# A nanobody against the rod shape-determining protein MreB

Target, MreB from Halopseudomonas (possibly a single domain): MLKSFFEEKLYVRVGVNQFEIDNLSTGKSTIVTAADPFTTRRLLVGEFSSAESQLRDGIRRAQKPGLFRRSPAVVIHPLDMIEDGLCQVESRLFMELAAGAGAHRFVLWTGSRLSPRQALEKLDQV

Starting nanobody: QVQLQESGGGLVQAGGSLRLSCAASGNTFSFYIVGWYRQAPGKEREFVAAINPLDSTAYADSVKGRFTISRDNAKNTVYLQMNSLKPEDTAVYYCASGLGLYWGQGTQVTVSS

A model of the two together, with the target as the first chain:
Amino acid sequence: MLKSFFEEKLYVRVGVNQFEIDNLSTGKSTIVTAADPFTTRRLLVGEFSSAESQLRDGIRRAQKPGLFRRSPAVVIHPLDMIEDGLCQVESRLFMELAAGAGAHRFVLWTGSRLSPRQALEKLDQV
Amino acid sequence: QVQLQESGGGLVQAGGSLRLSCAASGNTFSFYIVGWYRQAPGKEREFVAAINPLDSTAYADSVKGRFTISRDNAKNTVYLQMNSLKPEDTAVYYCASGLGLYWGQGTQVTVSS
């Protein structure tokens, strides 16, 4: 109960070779510009290992510093290359990306950009 | 950056009541978990109560039913209403936000028998 109440919550927006990470628990924001490009001509996240590694590092930078850093809850929100919505493979890819980057629970969102309150509400529904 | 200022501490007789306030400057509380912690002399700081942006609350077992945390977003302030106070509630009370990244200076609460 208390552990869940203090769960660290992040809102990750995925752009072309970029992650924007808002820490909904602390109010800090982190931007990752991928030194190892992960976006390909056909897929926002085509180079999965590159995206996963750089997102993992970005999440660690965005989290509150401390000795006992716990896995966060993550809203993952692709902003580009989602015309006509995501297919099953793309949806699975973003969920695997969040999990591989360190999230213990996550929500895929493809709608309009969320406010911090809206992002928290999305995480509260799972 | 968030600056936190506690107020409302003081001396009160056992069984009495006190209301603490925690006001934020810079940023609005409506987006953060805000908590109250306390530290008595020679003891470790302990959790008292917290409220999140969706108005969900959590309380330490030692204060459940006696203390109530609330938020007034218009005033950017979080309150701790403390009823049925006991001598063991004597401590410096701290307001904290951002999962412990931001702390106030503390306000003394002393409960006499």

The site has three parts. The target's helical L2, F5 and F6 form a hydrophobic patch, met by binder residues I33, F47, A50, N52 and A58. A second helical stretch, target P116 to D124, faces the binder's F31 in CDR1 and P53 and L54 in CDR2. A largely polar surface, target L24 to K28 with E8 and K64, receives the binder's Y32 and the CDR3 leucines L99 and L101.

All structures and binding effects here are model predictions, and experiments might show otherwise. Numbering is sequential along each chain and follows no antibody scheme. Every mutation is in the binder, and each mutant is made from and compared with the reference, the best design up to that point.

## 1. L54H

The binder bearing L54H is predicted to hold the target far less well than the starting design. L54 lies against target R117, E121 and D124, whereas the histidine mutant yields no reliable bound structure. Despite their charges, these neighbours may favor a nonpolar partner for the hydrocarbon parts of their side chains.

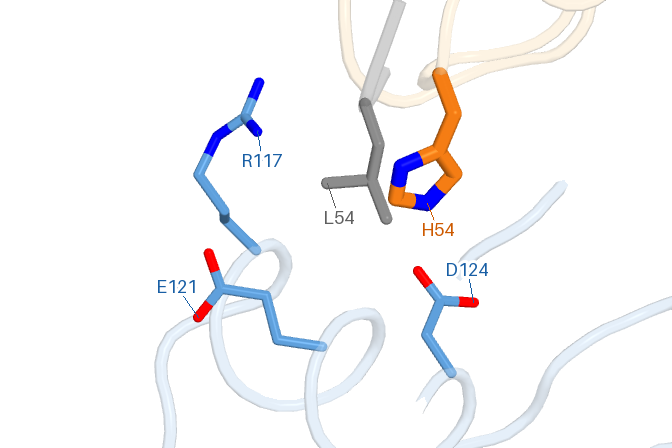
L54H beside target R117, E121 and D124, with the old side chain gray, the new one orange and target residues blue. Here and below, any dashes link polar atoms that lie close in one sampled model; the discussion ignores those that don't recur across predictions.

## 2. F31V

In silico, F31V should raise affinity. F31 rests on target P116, while valine only grazes L24, P116, R117 and L120. Binder S30 gains a backbone hydrogen bond to target R117, although L54 loses contact with R117 and E121. The smaller side chain may let CDR1 settle differently. This mutant becomes the reference.

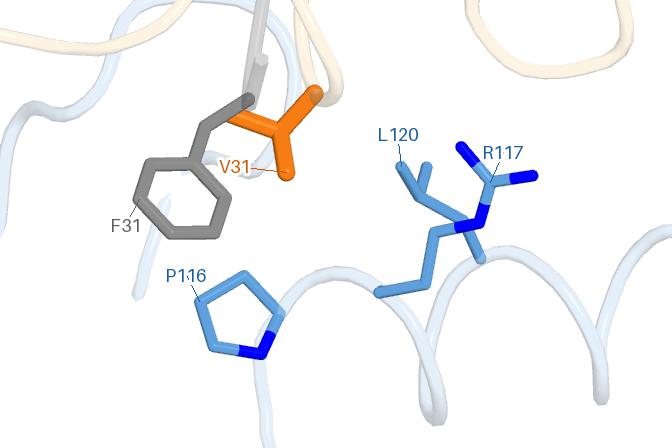
F31V with target P116, R117 and L120.

## 3. G98L+G100A

The predicted change in binding for G98L+G100A is a large decrease. Both glycines lightly brush target K64, and G98 also approaches S25 and T26. The mutant cannot be placed with confidence. CDR3 may need the space or flexibility that glycine affords, but this pair does not separate the two mutations.

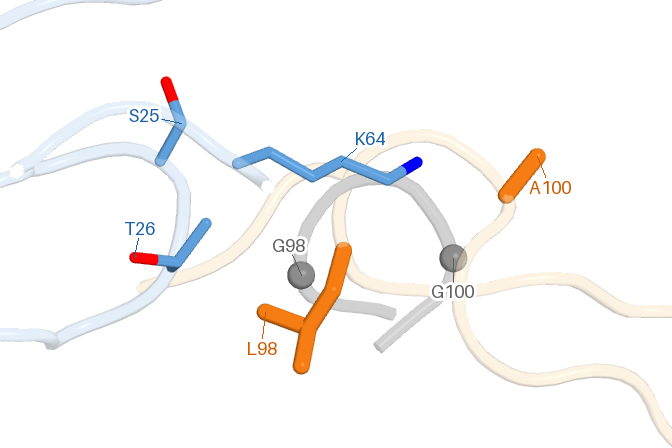
G98L+G100A with target S25, T26 and K64.

## 4. P53T+L101I

One would expect P53T+L101I to bind more weakly than the reference. P53 makes a backbone hydrogen bond to target R117 and leans on L120; threonine loses the bond and merely skims L120 and D124. Isoleucine at 101 keeps the contact with target T26. Binder Y32 and L99 also lose target G27 and F6, respectively. Either mutation could be responsible.

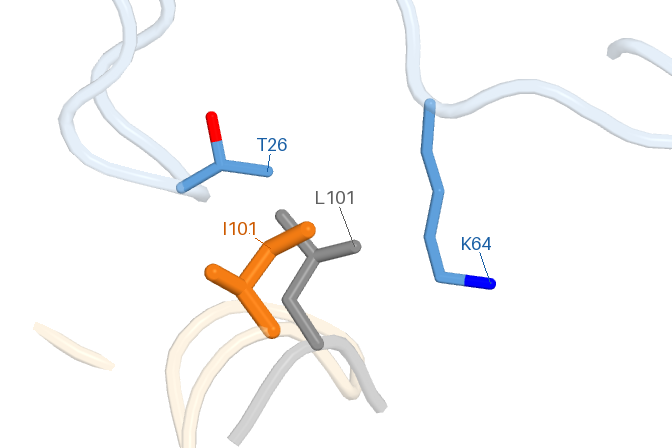
L101I with target T26 and K64.

## 5. G98L

Given G98L alone, the mutant is expected to fall far short of the reference. Glycine's faint contacts with target S25, T26 and K64 give way to a complex with no dependable geometry. The loss therefore does not require G100A. Leucine may crowd the target or distort the loop.

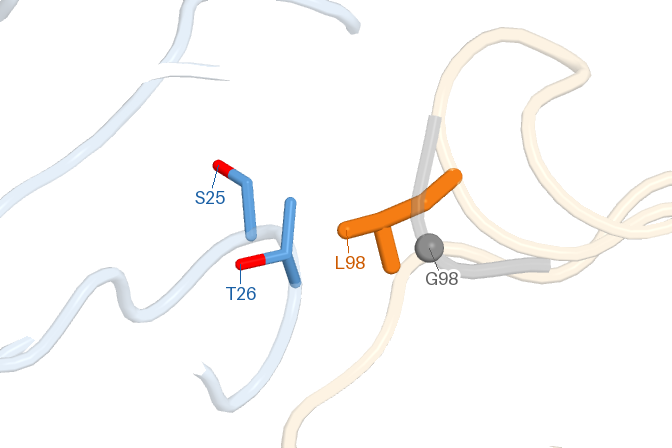
G98L beside target S25 and T26.

## 6. L54F

Once L54F is introduced, the nanobody becomes a much tighter binder in the prediction. Leucine in the reference engages only target D124, but phenylalanine spans R117, L120, E121 and D124. Binder V31 now sits firmly against target P116 and L120, while P53 gives up L120. A broad nonpolar ring plausibly covers successive turns of the helix better than leucine or the smaller, more polar histidine. L54F joins F31V in the reference.

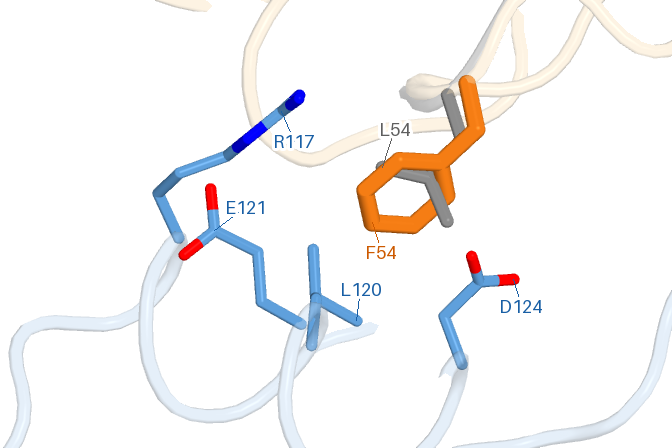
L54F with target R117, L120, E121 and D124.

## 7. P53E

The binder bearing P53E is predicted to adhere less well than the reference. Glutamate keeps the backbone hydrogen bond to target R117, contacts L120 and adds a salt bridge with K9, while binder V31 loses target P116. An added ion pair may not repay the cost of desolvating a charge or removing proline's restraint on CDR2.

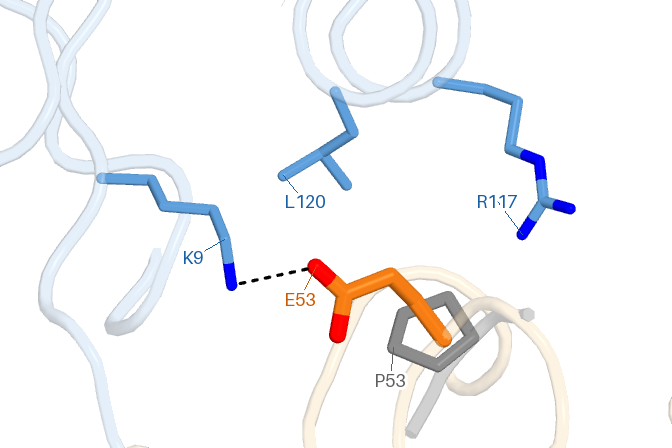
P53E with target K9, R117 and L120.

## 8. S30N

In silico, S30N should leave affinity about where it is. Asparagine retains the backbone hydrogen bond to target R117 and adds some packing against that residue, without evident benefit. A main-chain bond may depend little on which small polar side chain is present. The reference keeps serine.

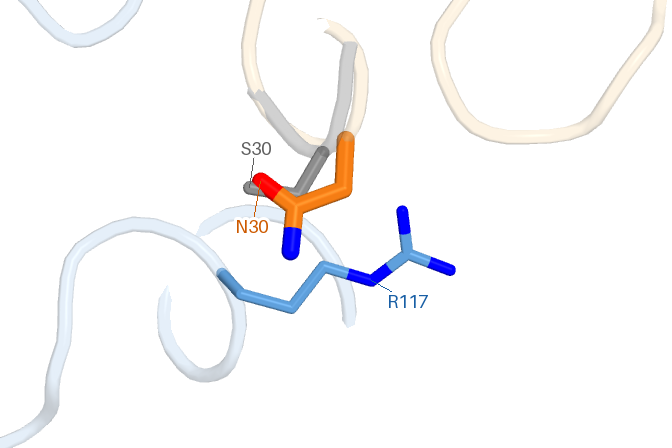
S30N beside target R117.

## 9. V31R+F54P

For V31R+F54P, computed binding drops sharply. V31 and F54 together cover target P116, R117, L120, E121 and D124, and no credible binding mode emerges once both are replaced. Arginine could be repelled by target R117, and proline removes the ring while constraining the backbone, but their separate costs are unknown.

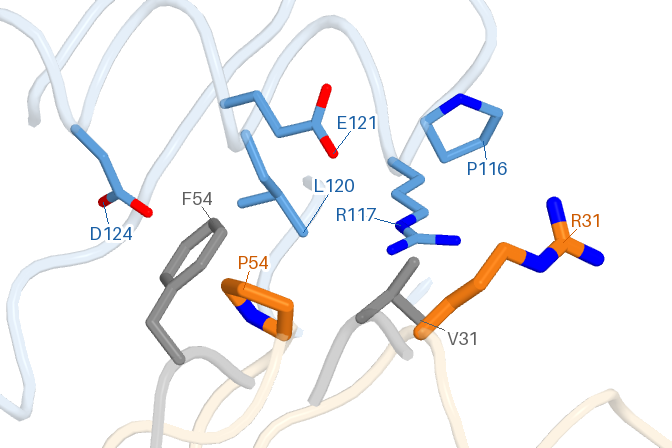
V31R+F54P with target P116, R117, L120, E121 and D124.

## 10. G98F

One would expect G98F to bind far more weakly than the reference. Where glycine just reaches target S25, T26 and K64, phenylalanine leaves the binder without a well-defined placement. Aromatic and aliphatic replacements thus fare alike, suggesting little tolerance for bulk.

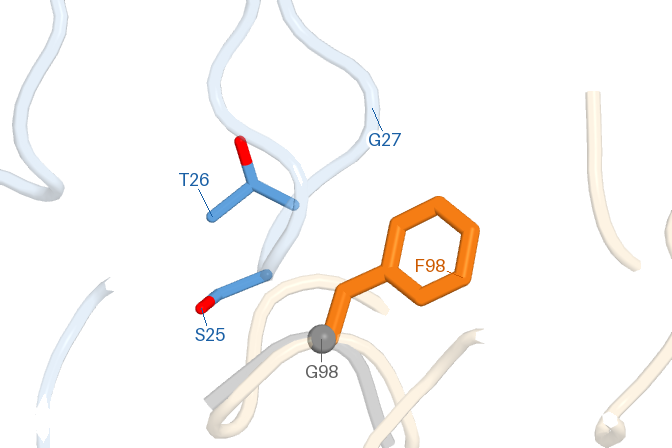
G98F beside target S25, T26 and G27.

## 11. F29L

Given F29L, the mutant is expected roughly to equal the reference. Neither residue makes a lasting contact with the target. Binder P53 regains target L120, while V31 loses P116 and L120, and binder L101 loses target K64. These indirect shifts bring no net advantage, and the reference is unchanged.

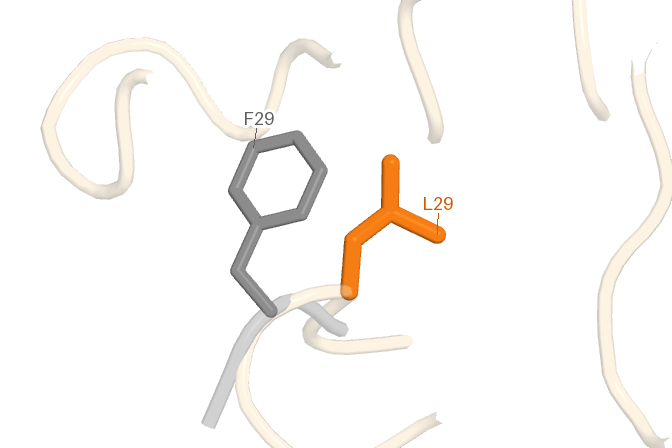
F29L, with no target residue near enough to be drawn.

## 12. F29L+S30N

With F29L+S30N in place, the nanobody is predicted to bind more tightly. Position 29 still has no steady partner, and position 30 keeps its backbone hydrogen bond to target R117, so the contacts do not explain the gain. Each mutation is about neutral alone, which suggests a joint effect, perhaps on the shape of CDR1. Both enter the reference.

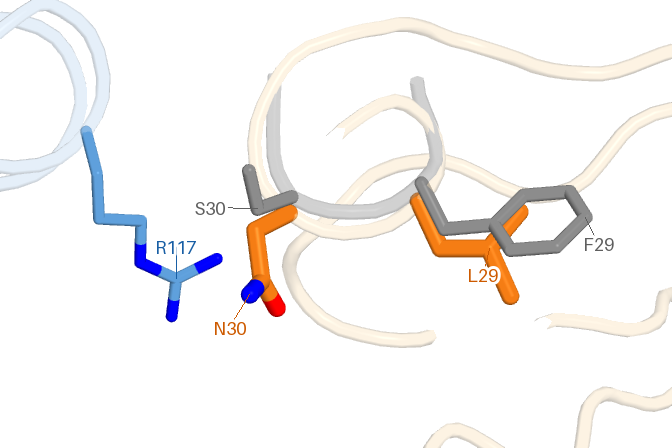
F29L+S30N with target R117.

## 13. F54Y+L101E

The binder bearing F54Y+L101E is modelled as gripping the target far less well than the reference. Tyrosine hydrogen-bonds to the backbone of target L120 and still contacts L120 and D124, but loses R117 and E121. Glutamate keeps leucine's neighbours and forms salt bridges with target K28 and K64, while binder L99 loses both its packing and its backbone hydrogen bond with K64. The new polar interactions apparently fail to compensate, though neither mutation can be singled out.

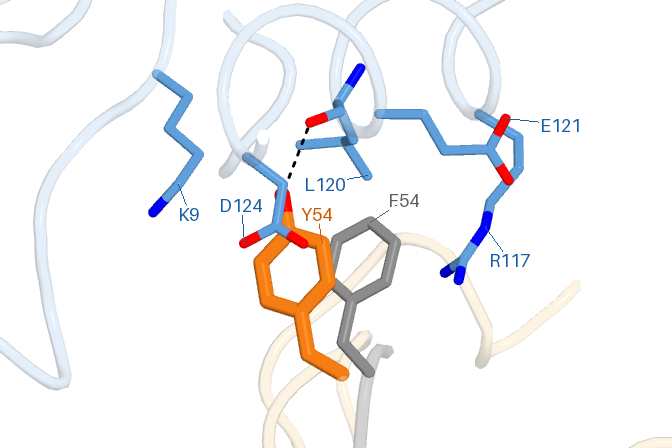
F54Y with target K9, R117, L120, E121 and D124.

## 14. S56R

In silico, S56R should make little difference to affinity. Serine scarcely reaches target F5, whereas arginine forms a salt bridge with D124. Ordering and desolvating a long charged side chain may cost about as much as the bridge returns. The mutation is not kept.

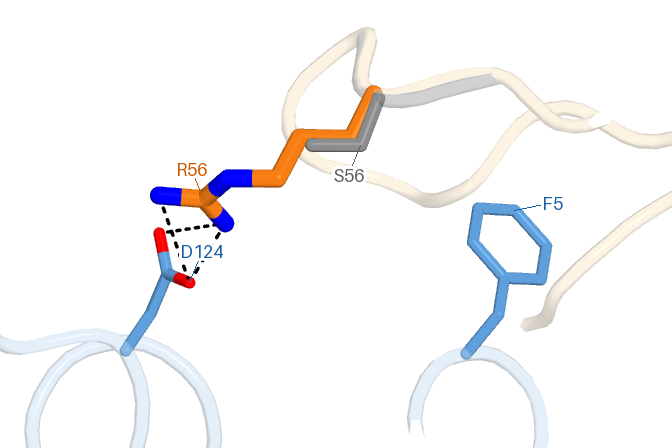
S56R with target F5 and D124.

## 15. Y32V

The computed effect of Y32V is a steep loss of binding. Tyrosine lies along target S25, T26 and G27, while valine only brushes L24 and S25. Binder V31 trades target P116 for R117, and L99 loses its backbone hydrogen bond to target K64. A flat ring probably suits this run of small residues, which valine is too short to cover.

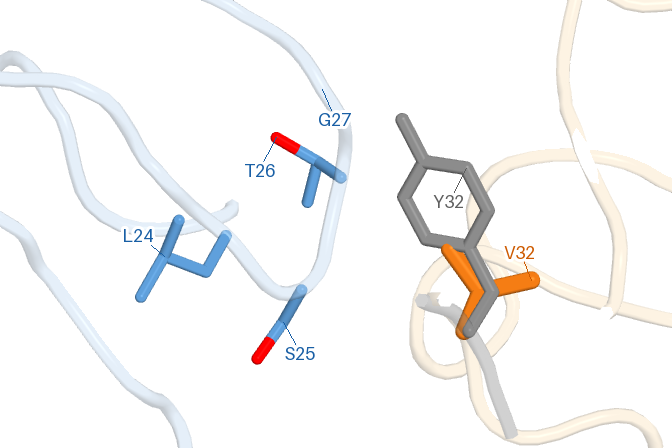
Y32V with target L24, S25, T26 and G27.

## 16. Y102S

One would expect Y102S to bind more weakly than the reference. Y102 hydrogen-bonds to the backbone of target T26, and serine makes no persistent contact. Both carry a hydroxyl, so tyrosine's reach is the likely difference.

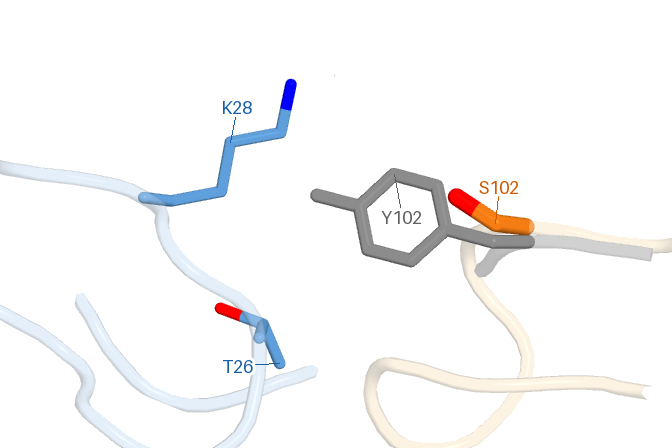
Y102S with target T26 and K28.

## 17. I51L

The I51L mutant is expected to bind about as well as the reference. Both isomers make only glancing contact with target F5. Binder R71 is no longer close to the similarly charged target R117, but no clear benefit follows, and isoleucine stays.

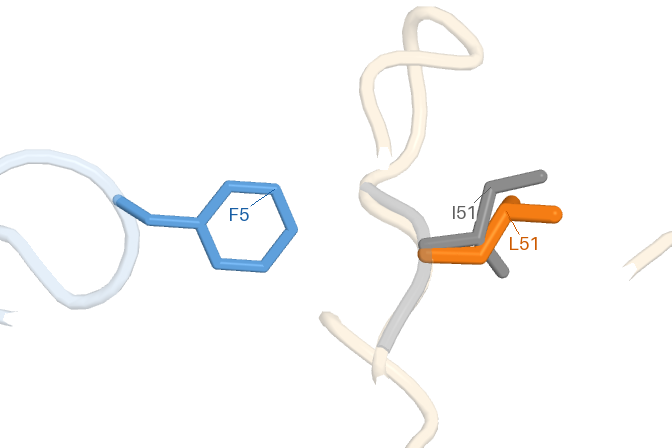
I51L near target F5.

## 18. F54R+G98N

Once F54R+G98N is introduced, predicted binding becomes much weaker. Arginine forms a salt bridge with target D124 but abandons the ring's contacts with R117, L120 and E121. Asparagine goes beyond glycine's light touch, pressing on target T26 and hydrogen-bonding to its backbone. Binder V31 loses target P116, and P53 loses its bond to R117. The result fits earlier losses at both positions without showing which mutation costs more.

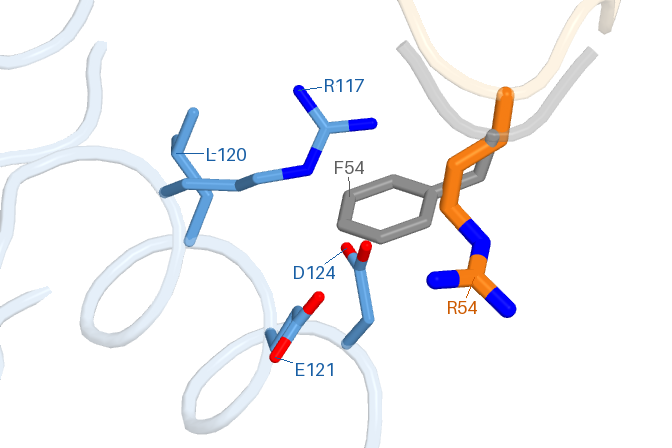
F54R with target R117, L120, E121 and D124.

## 19. L101T

The binder bearing L101T is predicted to hold the target about as well as the reference. Leucine lies against target T26, K28 and K64, whereas threonine only skims T26 and K64. Binder L99 also loses its packing and hydrogen bond with K64. These contacts seem to contribute little on balance, and the reference stands.

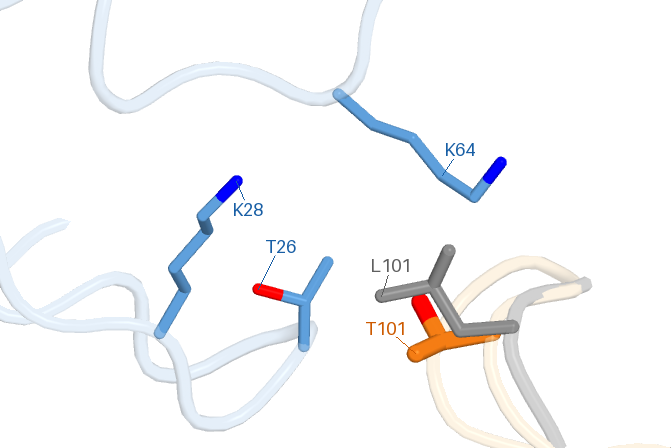
L101T with target T26, K28 and K64.

## The resulting design

The best design carries F29L+S30N+F31V+L54F. It is predicted to bind far better than the starting nanobody, and its interface is modelled with confidence.

Final sequence: QVQLQESGGGLVQAGGSLRLSCAASGNTLNVYIVGWYRQAPGKEREFVAAINPFDSTAYADSVKGRFTISRDNAKNTVYLQMNSLKPEDTAVYYCASGLGLYWGQGTQVTVSS

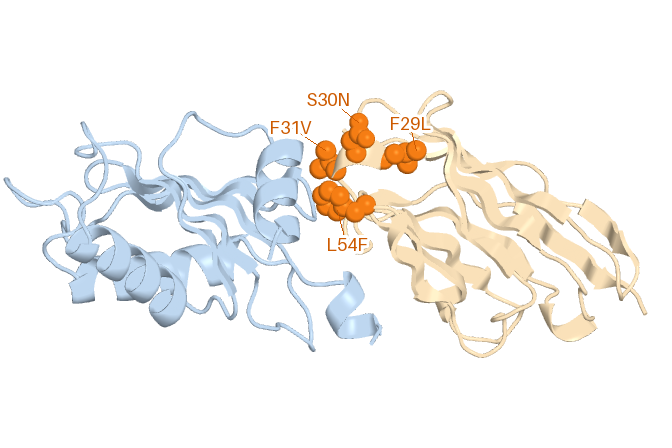
The whole final complex, with the target pale blue, the binder pale orange and the side chains that differ from the start as orange spheres.

## What this target wants from a binder

Against the target's P116 to D124 helix, the predictions favor nonpolar coverage: phenylalanine at binder position 54, a compact valine at 31 and the original proline at 53. Backbone hydrogen bonds link binder positions 30 and 53 to target R117. Leucine at 29 and asparagine at 30 help only as a pair.

Along target S25 to G27, they favor tyrosines at binder positions 32 and 102, one for its flat face and the other for its reach, with glycine at 98. Position 101 tolerates threonine as well as leucine. Binder I33, F47, A50, N52, A58 and L99 cover the target's hydrophobic L2, F5 and F6 patch, though no mutant tests them.

The predictions argue against bulk at 98, histidine at 54 and shortening either tyrosine. They also give no reason to add charges merely because the target offers partners, since no mutant with a new salt bridge improves on its reference.